# Mutating a nanobody against a Paenibacillus phosphopantetheine-binding protein

The target is a phosphopantetheine-binding protein from Paenibacillus.

Target sequence: MNRDQCKQQLLEVMRTKLNLHHIERLEEKMHLQEELRIDSVTLIQLLVYIELEMGYEVPDEDIEPSTFKTVEGLIDFIATLERNDLHQVSVQSNTEDKQ

Starting nanobody, numbered sequentially along the chain: QVQLVESGGGLVQAGGSLRLSCAASGSISSIHVMGWYRQAPGKERELVAAIMPGIGTGYADSVKGRFTISRDNAKNTVYLQMNSLKPEDTAVYYCNFLVRLEDDPSGRRYDYWGKGTPVTVSS

A model of the two together, with the target as the first chain:
Amino acid sequence: MNRDQCKQQLLEVMRTKLNLHHIERLEEKMHLQEELRIDSVTLIQLLVYIELEMGYEVPDEDIEPSTFKTVEGLIDFIATLERNDLHQVSVQSNTEDKQ
Amino acid sequence: QVQLVESGGGLVQAGGSLRLSCAASGSISSIHVMGWYRQAPGKERELVAAIMPGIGTGYADSVKGRFTISRDNAKNTVYLQMNSLKPEDTAVYYCNFLVRLEDDPSGRRYDYWGKGTPVTVSS
Repeated sequence: MNRDQCKQQLLEVMRTKLNLHHIERLEEKMHLQEELRIDSVTLIQLLVYIELEMGYEVPDEDIEPSTFKTVEGLIDFIATLERNDLHQVSVQSNTEDKQ
Repeated sequence: QVQLVESGGGLVQAGGSLRLSCAASGSISSIHVMGWYRQAPGKERELVAAIMPGIGTGYADSVKGRFTISRDNAKNTVYLQMNSLKPEDTAVYYCNFLVRLEDDPSGRRYDYWGKGTPVTVSS
């Protein structure tokens, strides 16, 4: 998955699952708290949806707080995660564009 | 396969306190996230407090300083201590766990929801 695809998926989760309708686009230099207004509980909810909706496994181990300062840091973090292929297959079969 | 049961709700006067409990039963190997949501009449369900081990605790702005989330790992139980309650805290409160199951070789996590415990705060 490239960085533009990751941004698009994150934007969709933020708008549709977290109801953050004030966010119309993501740029990597944007700050999650100060610019996107993602507070601590919303960050936890975002990480849950990164796992459940985007098909990544978020680790149980401690994560450096600076990881989630910017959109760039969040995308870099996602790039380190394992993919859950079973979840991706199920989502793909429901949204597959074939005729 | 996993059941979550909330308890501790009820009717309380404004300024009062309640402690909610949510216990999970079933074959759970680990719990990744524990959270408390609430839904007031005519409103959407909102997350008010959560624990994620890699991150710590989070609180919605509306409850910071008044609510405290805690857990008892030995009992697979999460608590919500609600102090200085206000009428706008009136809602049904639901717990939600993201867990791994003991006999699931995939290692996937699944979310489970309780049926809710009503809280009414009168003025």

All structures here are computer models, and every effect on binding is predicted from them rather than measured.

## p.Gly54Met

Does this mutant retain, exceed or fall short of the starting design's binding? It is predicted to fall short. Gly54, in CDR2, forms a backbone-to-backbone hydrogen bond with target Ile63. Methionine rests against target Asp60 and Glu61, but that bond disappears and binder Met52 and Ile55 lose hydrophobic contacts, probably a poor trade. The starting design remains the current lead.

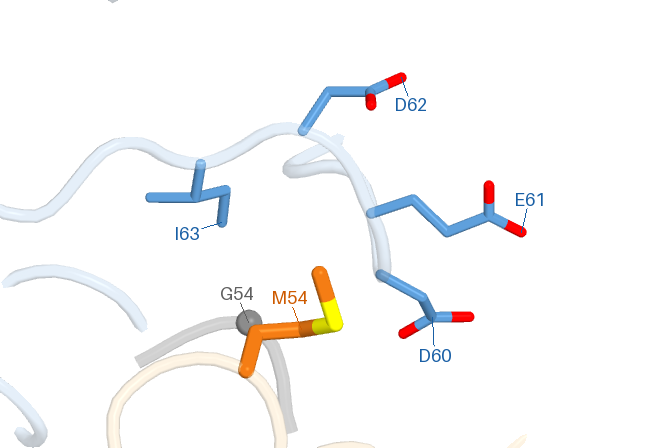
p.Gly54Met near target Asp60, Glu61 and Ile63, with the old side chain gray, the new one orange and target residues blue. Throughout, dashed lines are the polar contacts of just the one model drawn; the description keeps to bonds found in a majority of the models.

## p.Gly56Val/p.Arg109Met

Should this pair be avoided? Yes, predicted binding drops. In CDR2, Gly56 grazes target Ile44, while valine makes no lasting contact. In CDR3, Arg109 forms salt bridges with target Glu51 and Asp60 and a hydrogen bond to the Val58 backbone, none of which methionine keeps. The binder also shifts, and this mutant cannot separate the two mutations' effects.

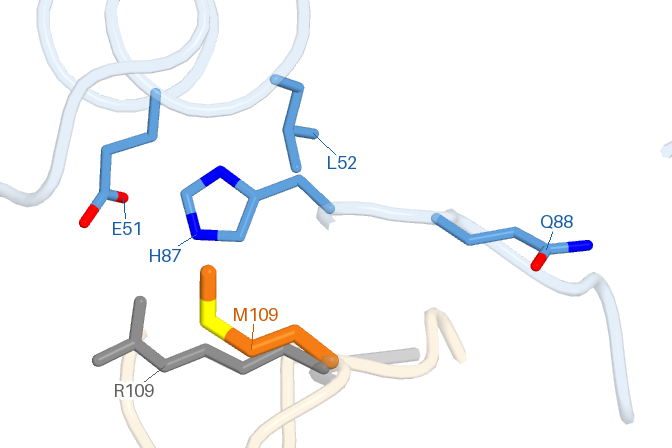
p.Arg109Met near target Glu51 and Leu52, with the old binder overlaid on the new pose.

## p.Val33Arg

What does this mutation do to binding? It impairs it in the model. Val33, in CDR1, sits against target Val48. Arginine instead reaches target Glu51 and Leu52, and the nanobody docks differently. Despite a new salt bridge, a long charged side chain seems ill suited to this hydrophobic spot.

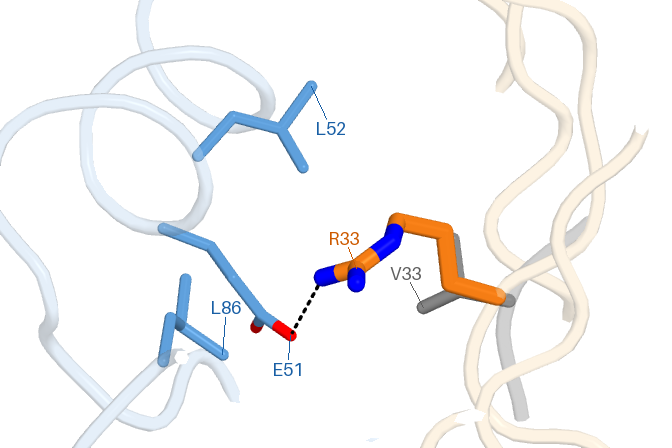
p.Val33Arg near target Glu51 and Leu52, with the old binder overlaid on the new pose.

## p.Tyr59Asp

How does this mutant compare with the current lead? It retains about the same predicted binding and is not adopted. This CDR2 residue hydrogen-bonds to target Ser40 through its backbone, which aspartate does equally well. A few contacts change elsewhere with little net effect.

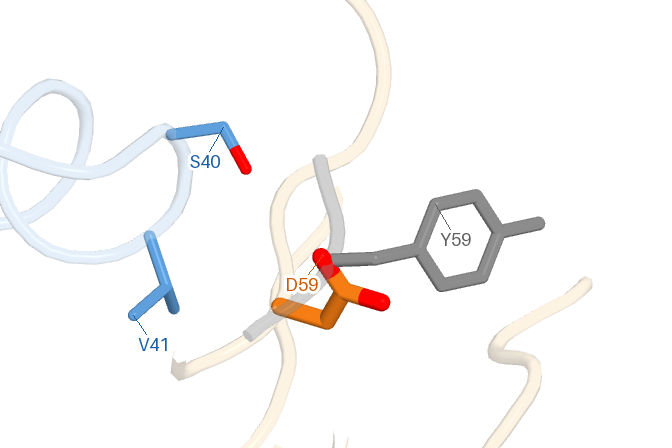
p.Tyr59Asp beside target Ser40 and Val41.

## p.Gly54Asn

Is this mutation one to avoid? Not necessarily; it is predicted to be neutral. Unlike methionine, asparagine preserves the backbone bond to target Ile63, and it adds hydrogen bonds to the backbone of target Pro59 and Glu61. Lost packing at binder His32, Met52 and Ile55 may offset those gains. The lead keeps glycine.

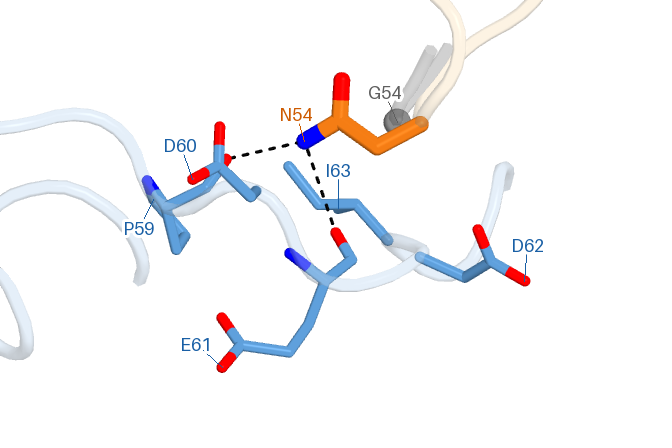
p.Gly54Asn beside target Pro59, Asp60, Glu61 and Ile63.

## p.Arg109Ala

What effect does this mutation have? It leaves computed binding essentially unchanged, and the lead stands. Alanine gives up arginine's salt bridges and hydrogen bond, only brushing target Glu51 and Leu52. Binder Arg100 switches from target Glu57 to Glu51, perhaps compensating. Losing Arg109 is therefore unlikely to be the whole reason the earlier double mutant fares worse.

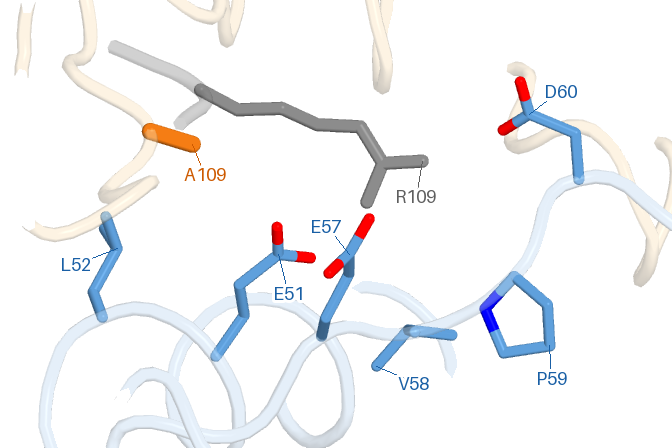
p.Arg109Ala near target Glu51, Leu52, Val58 and Asp60.

## p.Tyr110His

Does this mutant match, exceed or fall short of the current lead? It exceeds it in predicted binding and becomes the new lead. Neither tyrosine nor histidine at this CDR3 position holds a steady contact with the target, and binder Met52 loses its contact with target Val58. The contacts do not explain the gain.

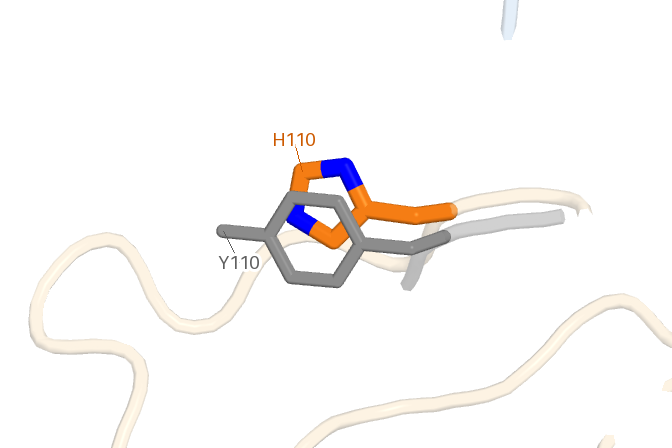
p.Tyr110His, with no target residue close enough to be drawn.

## p.Val33Ile

Should this mutation be avoided? Yes, modelled binding falls. Isoleucine meets target Val48 just as valine does, and binder Met52 and Pro53 even gain contacts. No lost interaction accounts for the drop, though together with the arginine result it suggests little room for anything larger than valine.

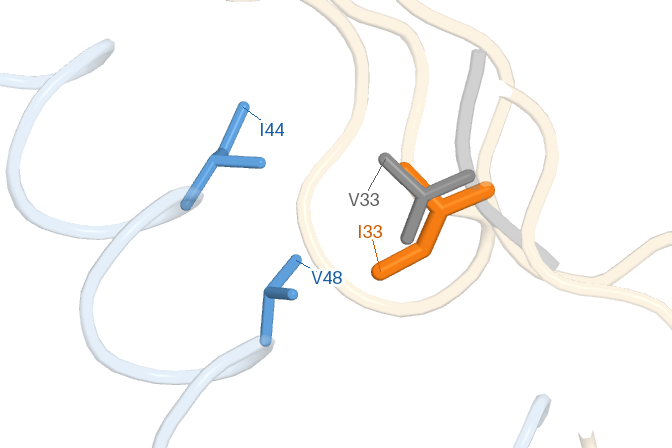
p.Val33Ile beside target Ile44 and Val48.

## p.His32Lys

What does this mutation do to binding? It is predicted to impair it, so the lead keeps histidine. His32, in CDR1, lies against target Asp60 and hydrogen-bonds to it. Lysine forms salt bridges with target Glu51 and Asp60 and hydrogen bonds to the backbone of Val58 and Pro59. These contacts look favorable and leave the decline unexplained.

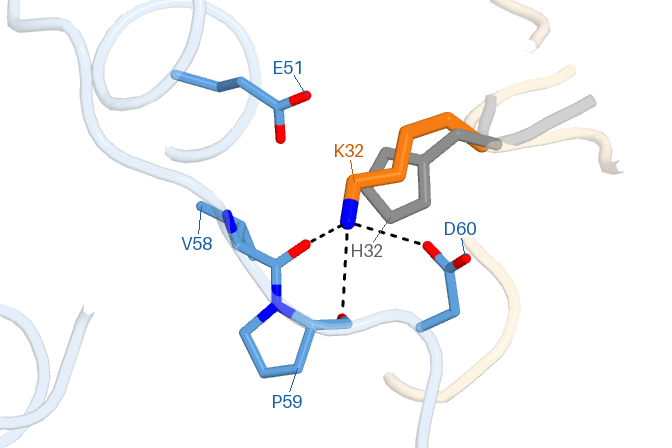
p.His32Lys among target Glu51, Val58, Pro59 and Asp60.

## p.Ala50Ser

Does this mutant keep pace with the current lead? It falls far short in the prediction. Ala50, in CDR2, nestles against target Ile44, whereas serine only skims Val41 and Ile44. A hydroxyl is probably costly on this hydrophobic helix face, where it sheds water without finding a partner. Binder Arg100 also loses its salt bridge to target Glu57.

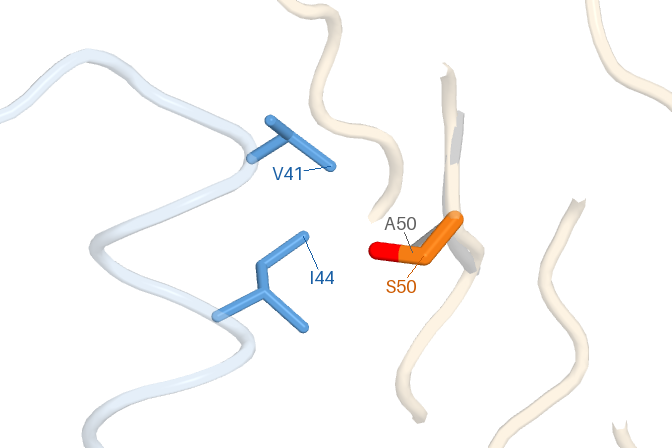
p.Ala50Ser beside target Val41 and Ile44.

## p.Pro53Ile

Is this a mutation to avoid? No, it boosts predicted binding and is carried forward alongside His110. Pro53, in CDR2, makes only glancing contact with target Asp60 and Asp62. Isoleucine settles against Asp60, and binder Met52 regains target Val58. The closer fit plausibly outweighs the loss of the hydrogen bond from binder His32 to Asp60.

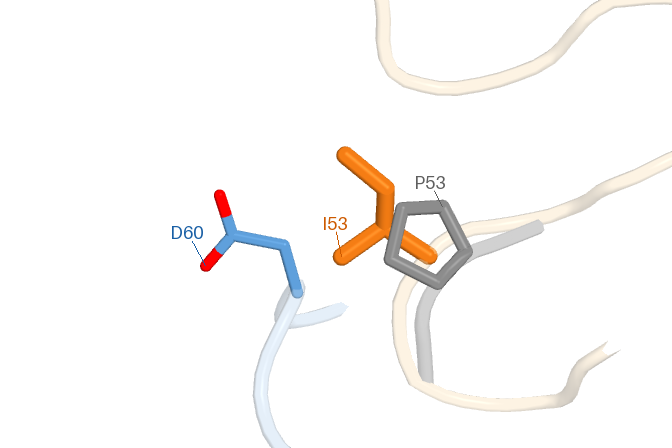
p.Pro53Ile beside target Asp60.

## p.Gly54Glu

How does this mutation affect binding? It severely impairs it in the model. Glutamate loses the backbone bond to target Ile63 and places a negative charge next to target Glu61, in an already acidic loop. Repulsion probably adds to the damage, and binder Met52 and Ile53 lose packing too.

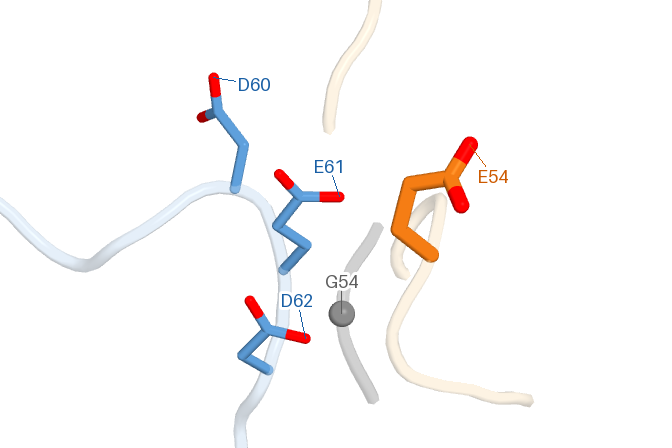
p.Gly54Glu beside target Asp60, Glu61 and Asp62.

## p.Gly54Tyr/p.Asp111Thr

Does this mutant retain, exceed or fall short of the lead's binding? It is predicted to fall short. Tyrosine keeps the bond to target Ile63 and leans on Asp60 and Glu61, but binder His32, Met52 and Ile53 lose packing. In CDR3, threonine loosens the contact Asp111 makes with target Leu52. Either mutation could be responsible.

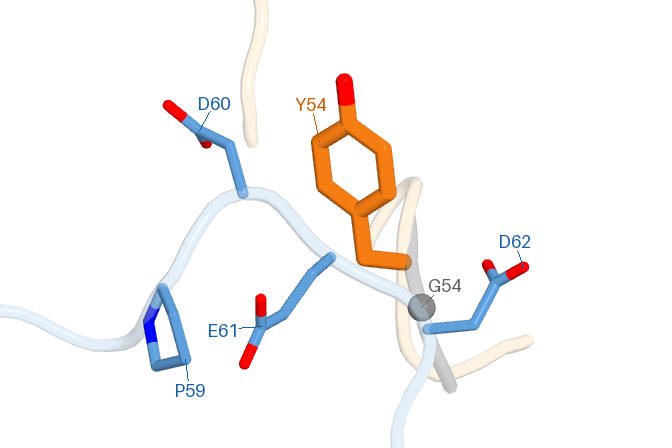
p.Gly54Tyr beside target Pro59, Asp60, Glu61 and Asp62.

## p.Arg100Val

Should this mutation be avoided? Yes, predicted binding drops sharply. Arg100, in CDR3, forms a salt bridge with target Glu57, while short, uncharged valine makes no stable contact. Binder Ile55 and Asp111 also slip off target Ile44 and Leu52, so the arginine may help seat the wider interface.

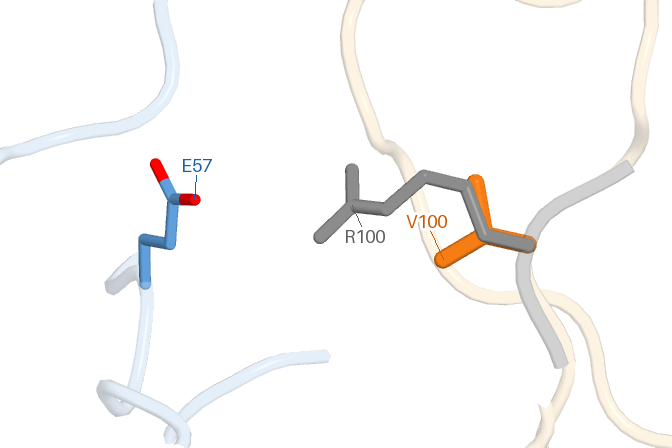
p.Arg100Val near target Glu57.

## p.Tyr59Phe

What does this mutation do to binding? It leaves the prediction about the same, and tyrosine stays. Removing the hydroxyl spares the backbone hydrogen bond to target Ser40. As with aspartate, the side chain seems to matter little.

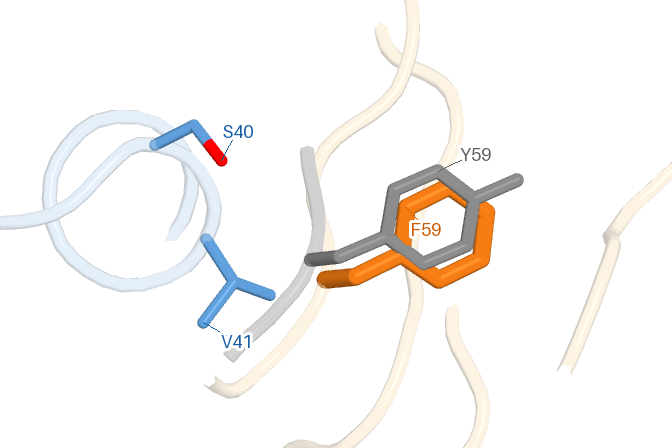
p.Tyr59Phe beside target Ser40 and Val41.

## p.His32Lys/p.Ile53Val

How does this mutant compare with the current lead? It exceeds it in predicted binding, and both mutations are carried forward. Where histidine only rests on target Asp60, lysine forms a salt bridge with it, lies against Val58 and hydrogen-bonds to the backbone of Val58 and Pro59. The smaller valine keeps isoleucine's contact with Asp60.

Lysine fares worse in the earlier Pro53 background, so its value may depend on its neighbor. Valine is not tested alone, however, and neither mutation can take sole credit.

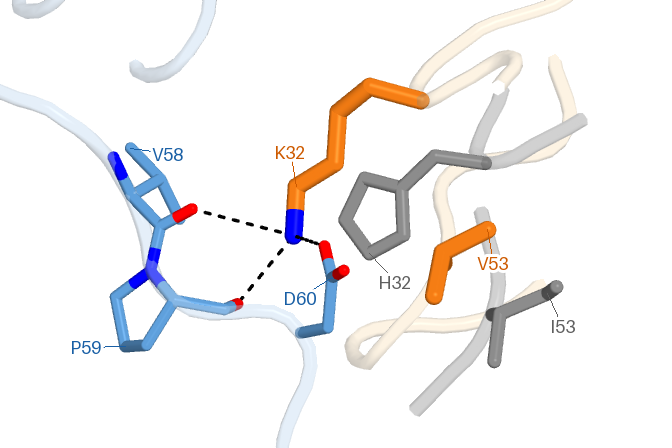
p.His32Lys/p.Ile53Val beside target Val58, Pro59 and Asp60.

## p.Lys32Thr

Is this mutation best avoided? Yes, computed binding falls. Threonine hydrogen-bonds to target Asp60 but lacks lysine's charge and its reach to the Val58 and Pro59 backbone. Binder Met52 loses target Val58, although Arg100 gains a salt bridge to Asp60. With Val53 present, the longer, positive side chain appears the better fit.

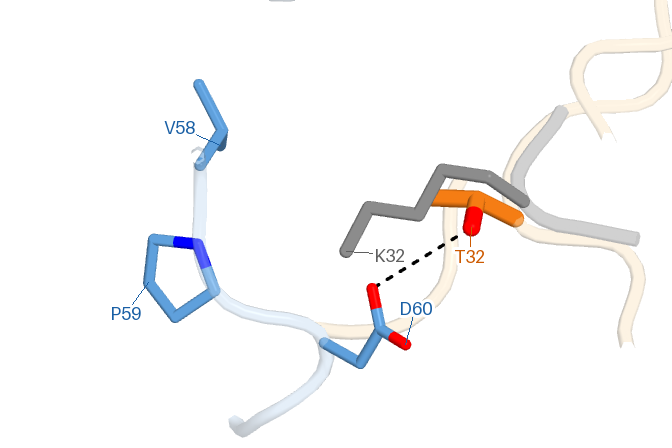
p.Lys32Thr near target Val58, Pro59 and Asp60.

## p.Lys32His/p.Met52Ile

What does this pair do to binding? It is predicted to impair it greatly. Histidine contacts target Asp60 but gives up lysine's salt bridge and bonds to the target backbone. In CDR2, Met52 spans target Ile44, Leu47 and Val58, while the shorter, branched isoleucine misses Val58. Binder Ile55 also loses target Leu47. The loss cannot be assigned to one mutation.

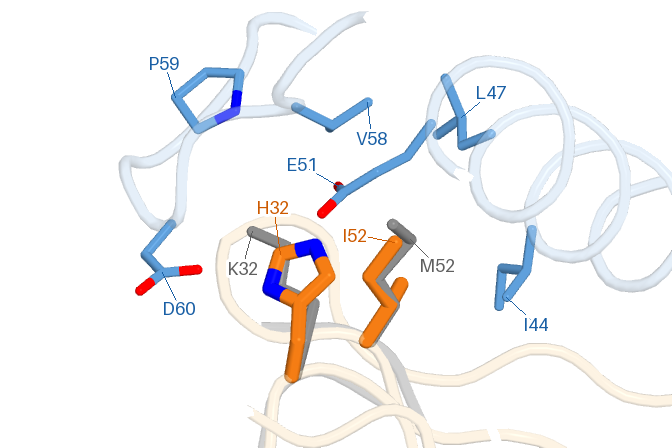
p.Lys32His/p.Met52Ile near target Ile44, Leu47, Val58 and Asp60.

## p.Met52Trp

Does this mutant retain, exceed or fall short of the lead's binding? It falls far short in the model. Tryptophan keeps methionine's partners and adds target Val48, but binder Lys32 loses target Val58 and binder Val53 loses Asp60. The rigid ring probably crowds its neighbors where flexible methionine fits among them.

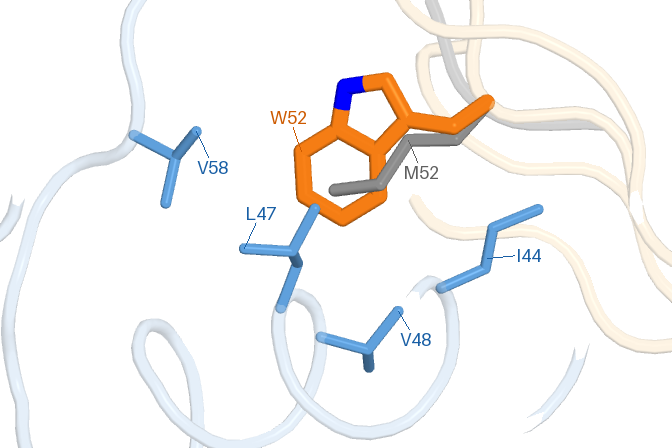
p.Met52Trp among target Ile44, Leu47, Val48 and Val58.

## The final design and what this target wants

The best design overall is p.His32Lys/p.Pro53Val/p.Tyr110His. It is predicted to bind far better than the starting nanobody, with a confidently modelled interface.

Final sequence: QVQLVESGGGLVQAGGSLRLSCAASGSISSIKVMGWYRQAPGKERELVAAIMVGIGTGYADSVKGRFTISRDNAKNTVYLQMNSLKPEDTAVYYCNFLVRLEDDPSGRRHDYWGKGTPVTVSS

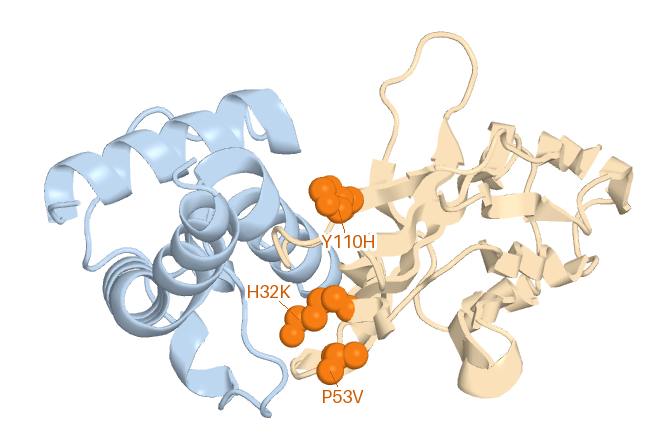
The final complex, with the target pale blue, the binder pale orange and the side chains that differ from the start as orange spheres.

The predictions favor closely fitting nonpolar side chains over the target's hydrophobic patch. Binder Val33 meets target Val48, Ala50 meets Ile44, and flexible Met52 spans Ile44, Leu47 and Val58. Binder Ile55 and Leu98, never mutated here, extend this cover toward target Phe68 and Leu52.

Along the target's acidic loop, they favor long, positive side chains: binder Arg100 toward Glu57 and, with Val53 beside it, Lys32 toward Asp60. Binder position 53 suits a branched nonpolar residue, and position 54 suits glycine or asparagine, which both keep the backbone bond to target Ile63. Histidine is preferred to tyrosine at binder position 110 for no evident reason, while 59 tolerates aspartate or phenylalanine and 109 tolerates alanine.

The models argue against a hydroxyl at binder position 50, extra bulk at 33 or 52, methionine or a negative charge at 54, and removing Arg100. Added contacts alone are a poor guide to predicted binding, so check what each mutation costs its neighbors.